The surface this nanobody covers is mostly helix, with a short loop alongside: a patch of alanine, leucine and methionine bordered by charged side chains. It belongs to an HTH cro/C1-type domain-containing protein from Labilibaculum.

Target sequence: MQKKFNINDRLGNLKAKEGAALRKAIALMMGRTREHVSRILNAPEGSSKDFPSEVIIRLADFFECNPEDLYNTPPRPINKKELFNVEHD

Starting nanobody: EVQLVESGGGLVQAGGSLRLFCAASGFTISDYPTAWLRQAPGKRREWVALILESGKAFYADSVKDRFTISRDNAKNTVSLQMNSLKPEDTAIYFCARDSDDGSLLWGQGTQVTVSS

Predicted structure:
């Protein structure tokens, strides 16, 4: 079954120390355990699990891609109402 | 034994500056990514800044261009320079590190209060 994110694959292509550092960084940015982060990273397509938009933006900057490129199936465009409501992205 | 201790907080007027310090003991600060997070009364803790082992830094959008995270390996500290402070920056600031068991190691926190 396809995963929601390709982030694990991208992290695995880095040097081992750099990949490990970024996994810790995601946990730190979320204020969560690495286990919590791992559950999101391994979420199947269709899952409601997601990262905060701040985390997605920073990962996209690091991998020099667009935020939508981190998803295996590009998410549908976010309308202005969804973007400006106070919710998890 | 392994500890993080924050300092440098205080009361400052809007537009002012403060420098926070995160002192590490029992481990070498440069071997771990370190983050600053903050918590205002009645709000959830939110991430502020992160520095990787490599020295690469990341910032939350709300503090970008106003805050600078840096590391001093000789003093075994991470610092947060906070410029152009706003009342919305009022919070307890914590530094954090990832622990070997996957949980986070936190300091005690230092209070920053920005008056208008």
């Amino acid at each position: 079954m396809q995963k929601k994110f390709n982030i694990n694959d991208r992290l695995g292509n880095l040097k081992a120390k750099e990949g490990a550092a970024l996994r810790k960084a995601i946990a730190l940015m979320m204020g969560r355990t690495r286990e919590h982060v791992s559950r999101i990273l391994n979420a199947p397509e269709g899952s409601s699990k997601d990262f905060p938009s701040e985390v997605i933006i920073r990962l996209a900057d690091f991998f020099e891609c667009n935020p939508e490129d981190l998803y295996n199936t590009p998410p549908r465009p976010i309308n202005k109402k969804e973007l400006f409501n106070v919710e998890h992205d | 034994e392994v500890q993080l201790v924050e300092s440098g907080g205080g009361l400052v007027q809007a537009g002012g500056s403060l420098r926070l310090f995160c002192a590490a003991s029992g481990f070498t600060i440069s071997d771990y990514p370190t983050a600053w997070l903050r918590q205002a009364p009645g709000k959830r803790r939110e991430w502020v800044a992160l520095i990787l082992e490599s020295g690469k830094a990341f910032y939350a959008d709300s503090v970008k261009d106003r805050f600078t995270i840096s590391r001093d390996n000789a003093k075994n500290t991470v610092s947060l320079q906070m410029n152009s402070l706003k009342p919305e920056d009022t919070a307890i600031y914590f530094c954090a590190r990832d622990s070997d068991d996957g949980s986070l190691l936190w300091g005690q926190g230092t209070q920053v209060t920005v008056s208008s």

All structures and binding outcomes here come from computation, not measurement. Residues are numbered sequentially along each chain, not by an antibody scheme. Each step mutates the incumbent, the best design so far, and is compared with it.

In the starting model, the binder's CDR1 and CDR2 loops and nearby framework cover target L28 and M29, while CDR3 runs past target R34.

Problem: What does L50F, a larger hydrophobic side chain in CDR2, do?

Solution: It is predicted to weaken binding and is not kept. Binder L50 rests against target A25, L28 and M29, whereas the mutant cannot be placed reliably on the target. The ring may be too bulky for this space.

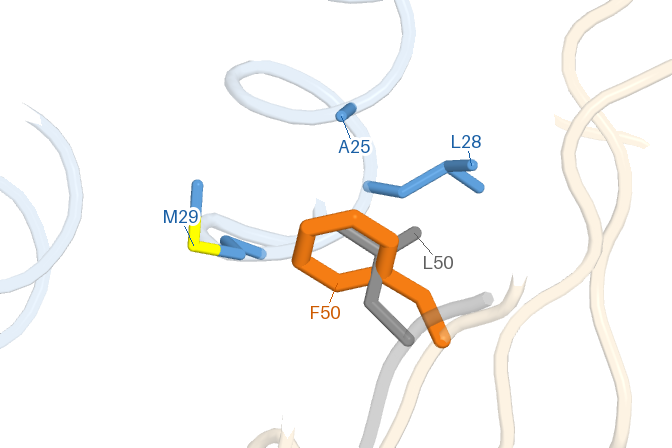
L50F beside target A25, L28 and M29, with the old side chain gray, the new one orange and target residues blue. Each close-up shows one of several predicted models, with close polar atoms joined by dashes; some don't hold up in repeat predictions, and the text doesn't count them.

Problem: How does L50I fare at the same position?

Solution: The prediction is essentially unchanged. Isoleucine reaches the same target residues as leucine, suggesting that the site tolerates different branching at equal size. The incumbent keeps L50.

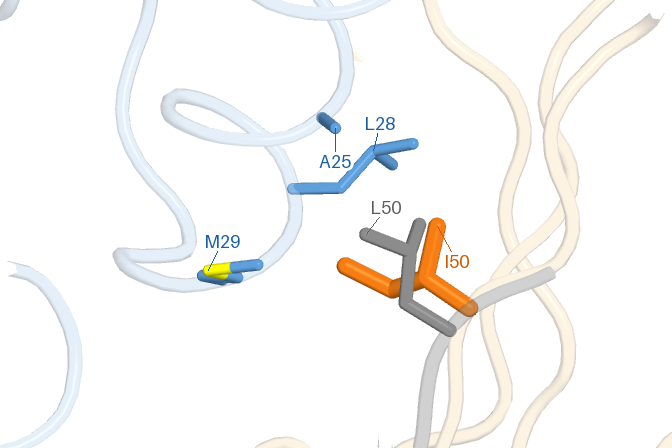
L50I with target A25, L28 and M29.

Problem: What does removing a hydroxyl from CDR1 with Y32F do?

Solution: The calculation is indifferent. Binder Y32 only grazes target K24, and phenylalanine makes no lasting contact, so the hydroxyl seems to contribute little. Y32 stays.

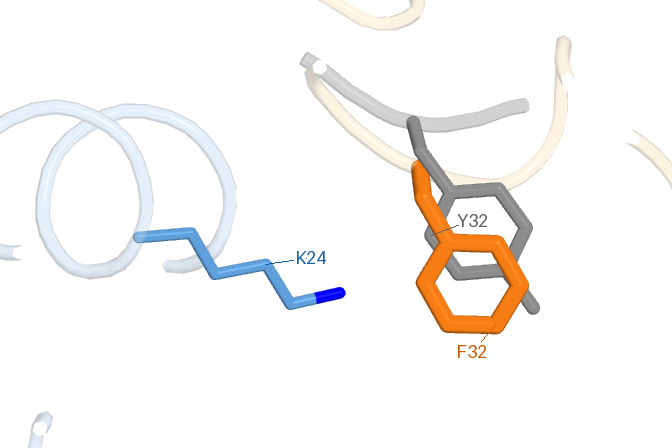
Y32F with target K24.

Problem: What follows from reversing a CDR3 charge with R97E?

Solution: Predicted binding holds level. Either side chain merely brushes target L28, with no salt bridge to the target made or broken. The mutation is not kept.

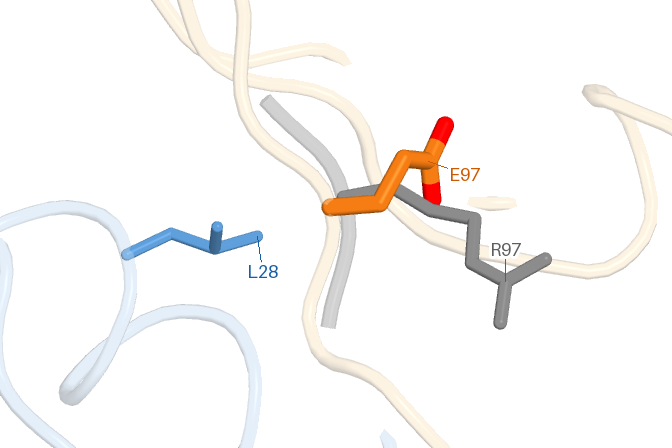
R97E with target L28.

Problem: What about D100E, which lengthens an acidic side chain in CDR3?

Solution: It is neutral in the calculation. Both versions make a backbone hydrogen bond with target R34, which plausibly depends little on side-chain length. D100 remains.

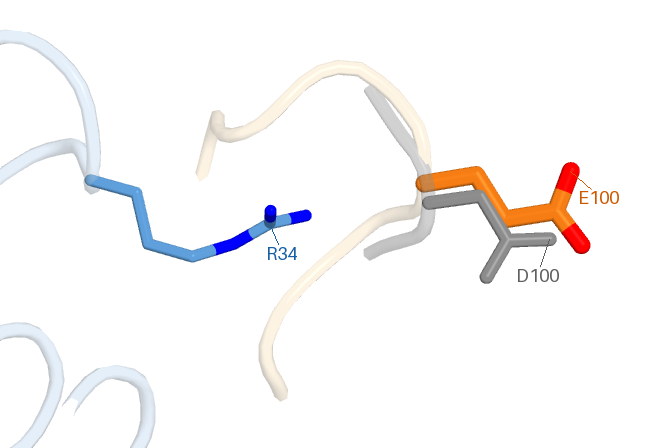
D100E with target R34.

Problem: Next door, how does trading charge for hydrocarbon with D101L turn out?

Solution: There is no appreciable predicted change. Aspartate and leucine both skim target R34, apparently too lightly for their chemistry to matter. The starting design is still the incumbent.

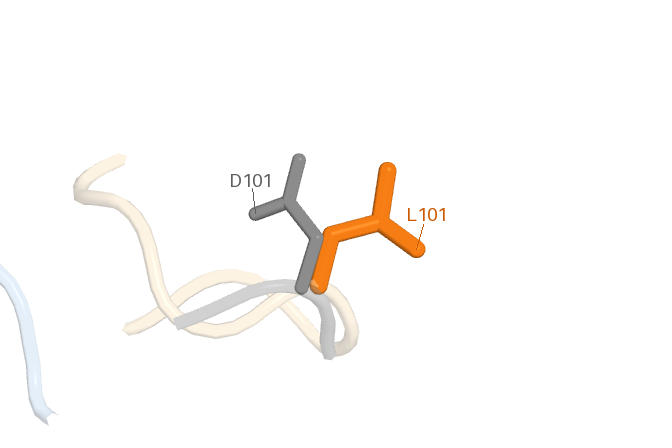
D101L, with no target residue near enough to draw.

Problem: What does L52H, which puts a polar ring in CDR2, do?

Solution: It is strongly disfavored by the calculation, so L52 stays. Binder L52 makes only slight contact with target A25, yet the mutant finds no reliable position on the target. That small contact does not account for so large a loss, but histidine may be too polar to sit beside this nonpolar stretch of helix.

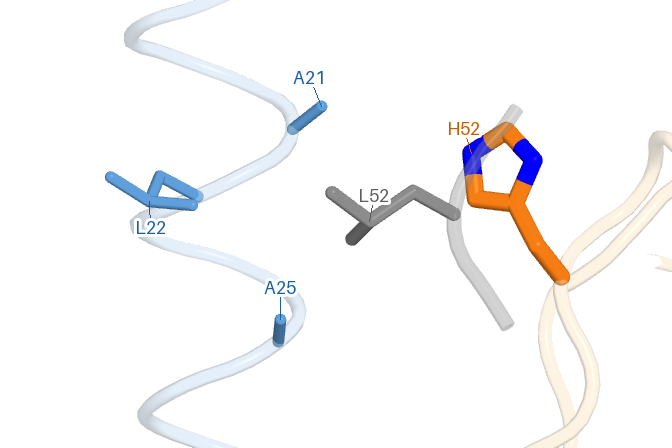
L52H with target A21, L22 and A25.

Problem: What happens when P33I in CDR1 is paired with F58W in CDR2?

Solution: The pair gives a predicted gain and is carried forward. Binder I33 keeps proline's contacts with target K24 and L28 and adds A21. Binder F58 hardly reaches target R58, but the broader tryptophan lies against target L22, A25 and M29. Although binder L50 loses target L28, wider coverage of the nonpolar helix face probably compensates. This step cannot divide the credit between the mutations.

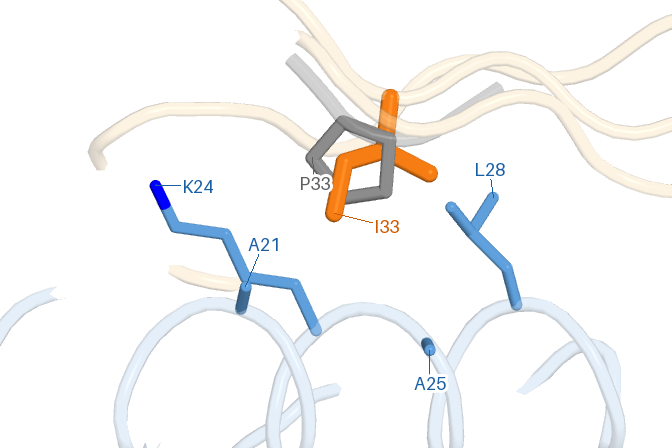
P33I with target A21, K24, A25 and L28.

Problem: What does giving a CDR3 glycine a side chain, through G102S, do?

Solution: It is predicted to destabilize the complex and is dropped. Binder G102 bonds backbone to backbone with target R34. Serine still hydrogen-bonds to R34, but the nanobody shifts: binder I33 and A35 leave target L28, and binder S99 loses its bond to R34. Binder L52 picks up target F62, while binder E53 meets the similarly charged target E18. Glycine may permit a loop shape that serine strains.

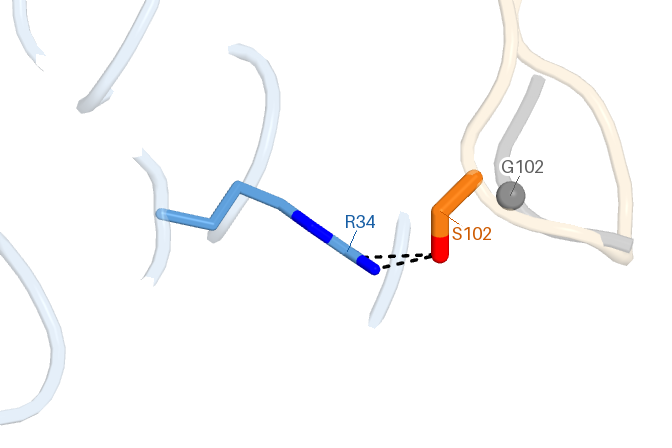
G102S with target R34, the old binder overlaid on the new pose.

Problem: How does the more flexible side chain of L104M serve CDR3?

Solution: The mutant is predicted to bind worse, so L104 stays. Leucine spans target L28, G31 and R32, where the helix gives way to a loop, while methionine holds only L28. Binder G102 also loses its backbone bond to target R34, and binder W106 loses target G31. Leucine's branched shape seems to suit this corner.

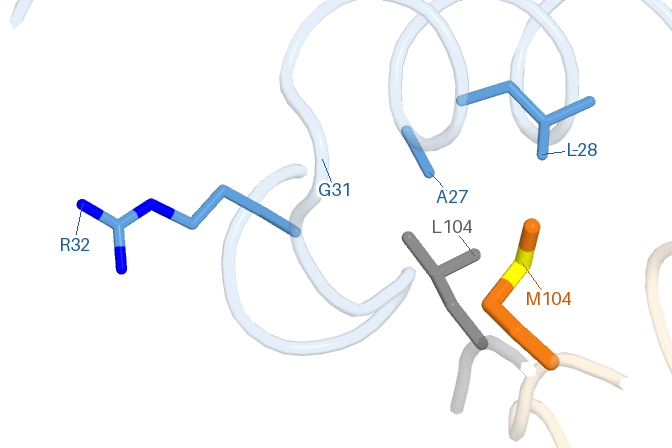
L104M with target A27, L28, G31 and R32.

Problem: What comes of removing a CDR3 side chain with D98G?

Solution: The calculation disfavors it, and D98 is retained. In the incumbent, this aspartate forms a salt bridge with target K24, whereas glycine has no persistent contact. The nanobody moves, separating binder I33 from target L28 and breaking the bonds from binder S99 and G102 to target R34. The charge pair may help hold the loop in place.

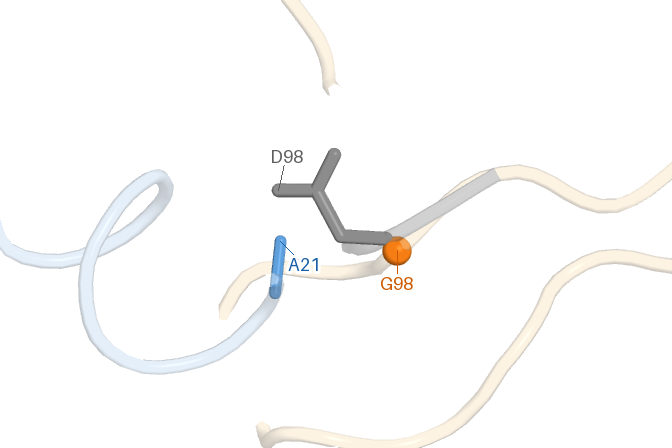
D98G with target A21, the old binder overlaid on the new pose.

Problem: How do T34S in CDR1 and L52E in CDR2 fare together?

Solution: They bring a large predicted loss and are discarded. In the incumbent, binder T34 has no regular target partner and L52 lightly touches target A25, while the mutant has no dependable pose. A charge beside the nonpolar helix face is a plausible cause, though the mutations are not separated.

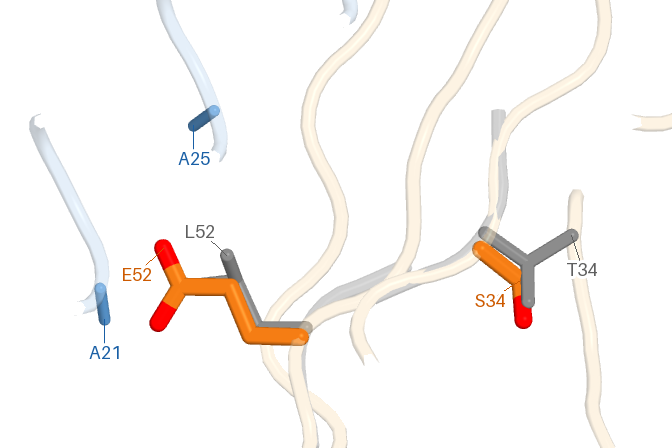
L52E and T34S with target A21 and A25.

Problem: What if D101G and G102E move an acidic residue one place along CDR3?

Solution: The pair is predicted to weaken binding, and neither is kept. Binder position 101 still only skims target R34, but E102 loses glycine's backbone bond to it, and binder D100 loses its bond too. This fits a preference for glycine at 102, although D101G may contribute.

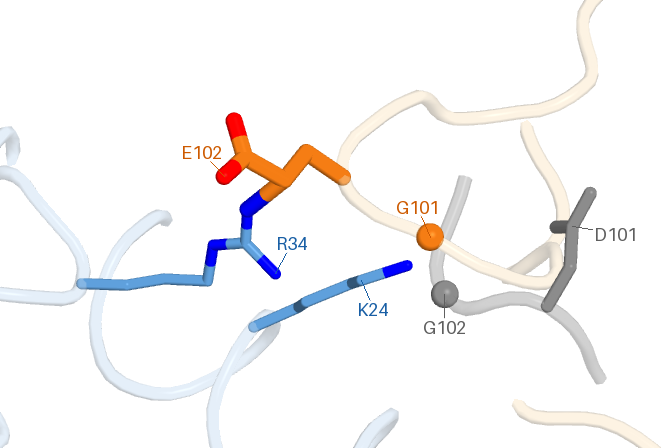
G102E and D101G with target K24 and R34, the old binder overlaid on the new pose.

Problem: What is the effect of S99R, which puts a long, positive side chain in CDR3?

Solution: It is favored by the calculation and joins the incumbent. Serine and arginine both make a backbone hydrogen bond with target R34, so the contacts do not explain the improvement.

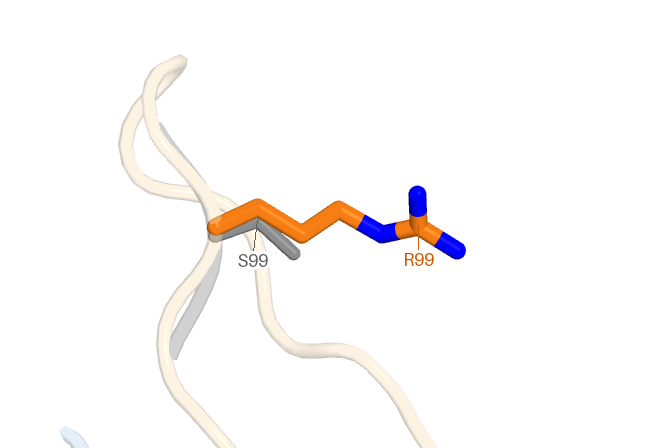
S99R, with no target residue near enough to draw.

Problem: How does CDR2 respond to two smaller side chains, L52V and Y59T?

Solution: This design is predicted to bind far worse and is set aside. Binder T59 preserves the backbone bond with target R58, but V52 loses leucine's light touch on target A25. In a shifted pose, binder K56 pairs with target D61, and binder W58 trades target M29 for F62. Binder I33 also loses target L28, and binder R99 its bond to target R34. Either mutation could drive the move.

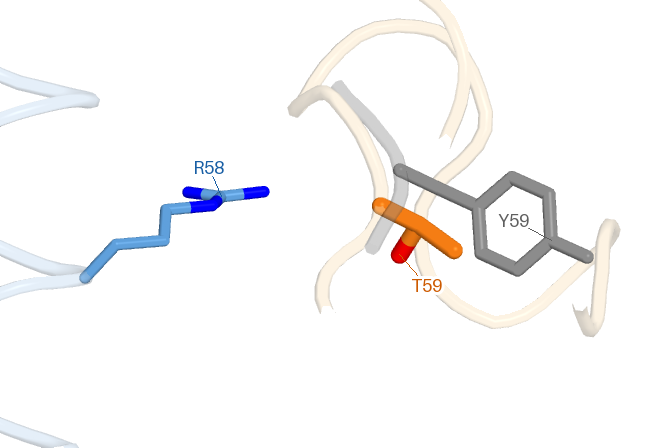
Y59T with target R58.

Problem: What does an aromatic ring do in CDR2 when introduced by L52F?

Solution: It is predicted to strengthen binding greatly, making this the new incumbent. Where leucine only grazes target A25, phenylalanine settles against A21, L22 and A25, although binder I33 gives up a contact with A25. The small target alanines probably leave room for a broad, nonpolar ring. Histidine's greater polarity may explain why its ring fares so differently.

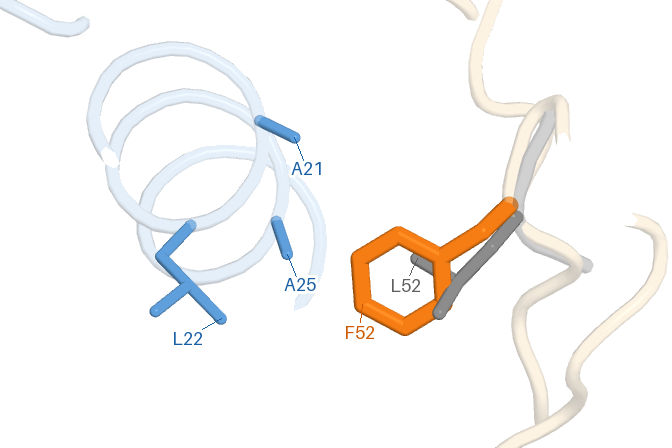
L52F with target A21, L22 and A25.

Problem: What happens when W58F restores the original residue at this CDR2 position?

Solution: The result is a predicted loss, so W58 stays. Tryptophan contacts target L22, M29 and R58, and phenylalanine holds none of them steadily. Binder L50 also loses target M29, and binder D61 its backbone bond with target E54. This reversal isolates tryptophan's contribution in the current design, probably a matter of its greater reach.

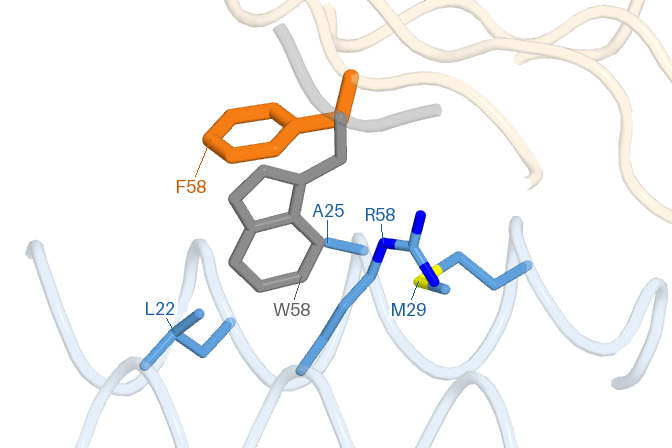
W58F with target L22, A25, M29 and R58.

Problem: What do F52G in CDR2 and R97L in CDR3 do in combination?

Solution: They are predicted to destabilize the complex severely and are rejected. Glycine gives up the ring's contacts with target A21, L22 and A25, while binder position 97 still just brushes target L28. Binder L50 and D98 gain contact with L28, but binder L104 loses it, and binder W58 leaves target R58. The missing ring is the likelier cause, though R97L is not tested alone.

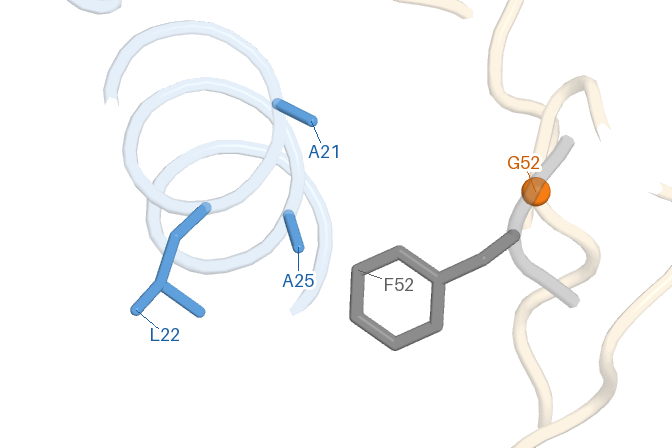
F52G with target A21, L22 and A25.

The best design overall carries P33I, L52F, F58W and S99R, and is predicted to bind far better than the starting nanobody.

Final sequence: EVQLVESGGGLVQAGGSLRLFCAASGFTISDYITAWLRQAPGKRREWVALIFESGKAWYADSVKDRFTISRDNAKNTVSLQMNSLKPEDTAIYFCARDRDDGSLLWGQGTQVTVSS

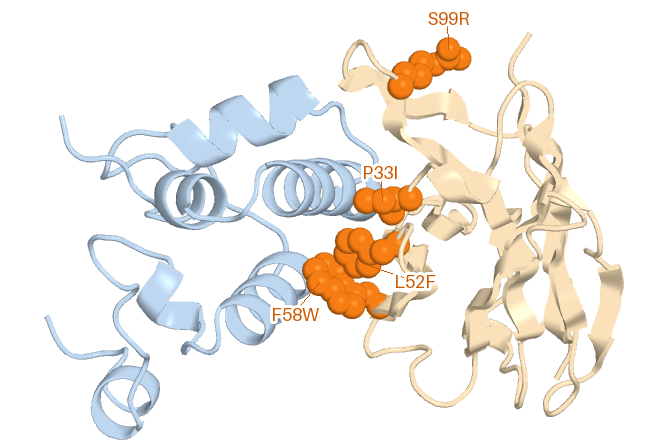
The final complex, with the target pale blue, the binder pale orange and side chains that differ from the start as orange spheres.

The predictions favor broad, nonpolar coverage of the target helix from A21 to M29. Binder F52 and W58 supply large aromatic surfaces, supported by I33, A35, W47 and a leucine or isoleucine at 50. Around that core, the predictions favor binder D98 beside target K24, glycine at 102 for the backbone bond to target R34, and leucine at 104 against the target's loop. Binder Y59 and D61 hold target R58 in the model, and arginine is preferred to serine at binder 99 for reasons the contacts leave open.

The calculations argue against phenylalanine at binder 50 or 58, methionine at 104, removing the side chain at 98 or adding one at 102. Polar or small residues at 52 also look costly, though much of that evidence comes from paired mutations.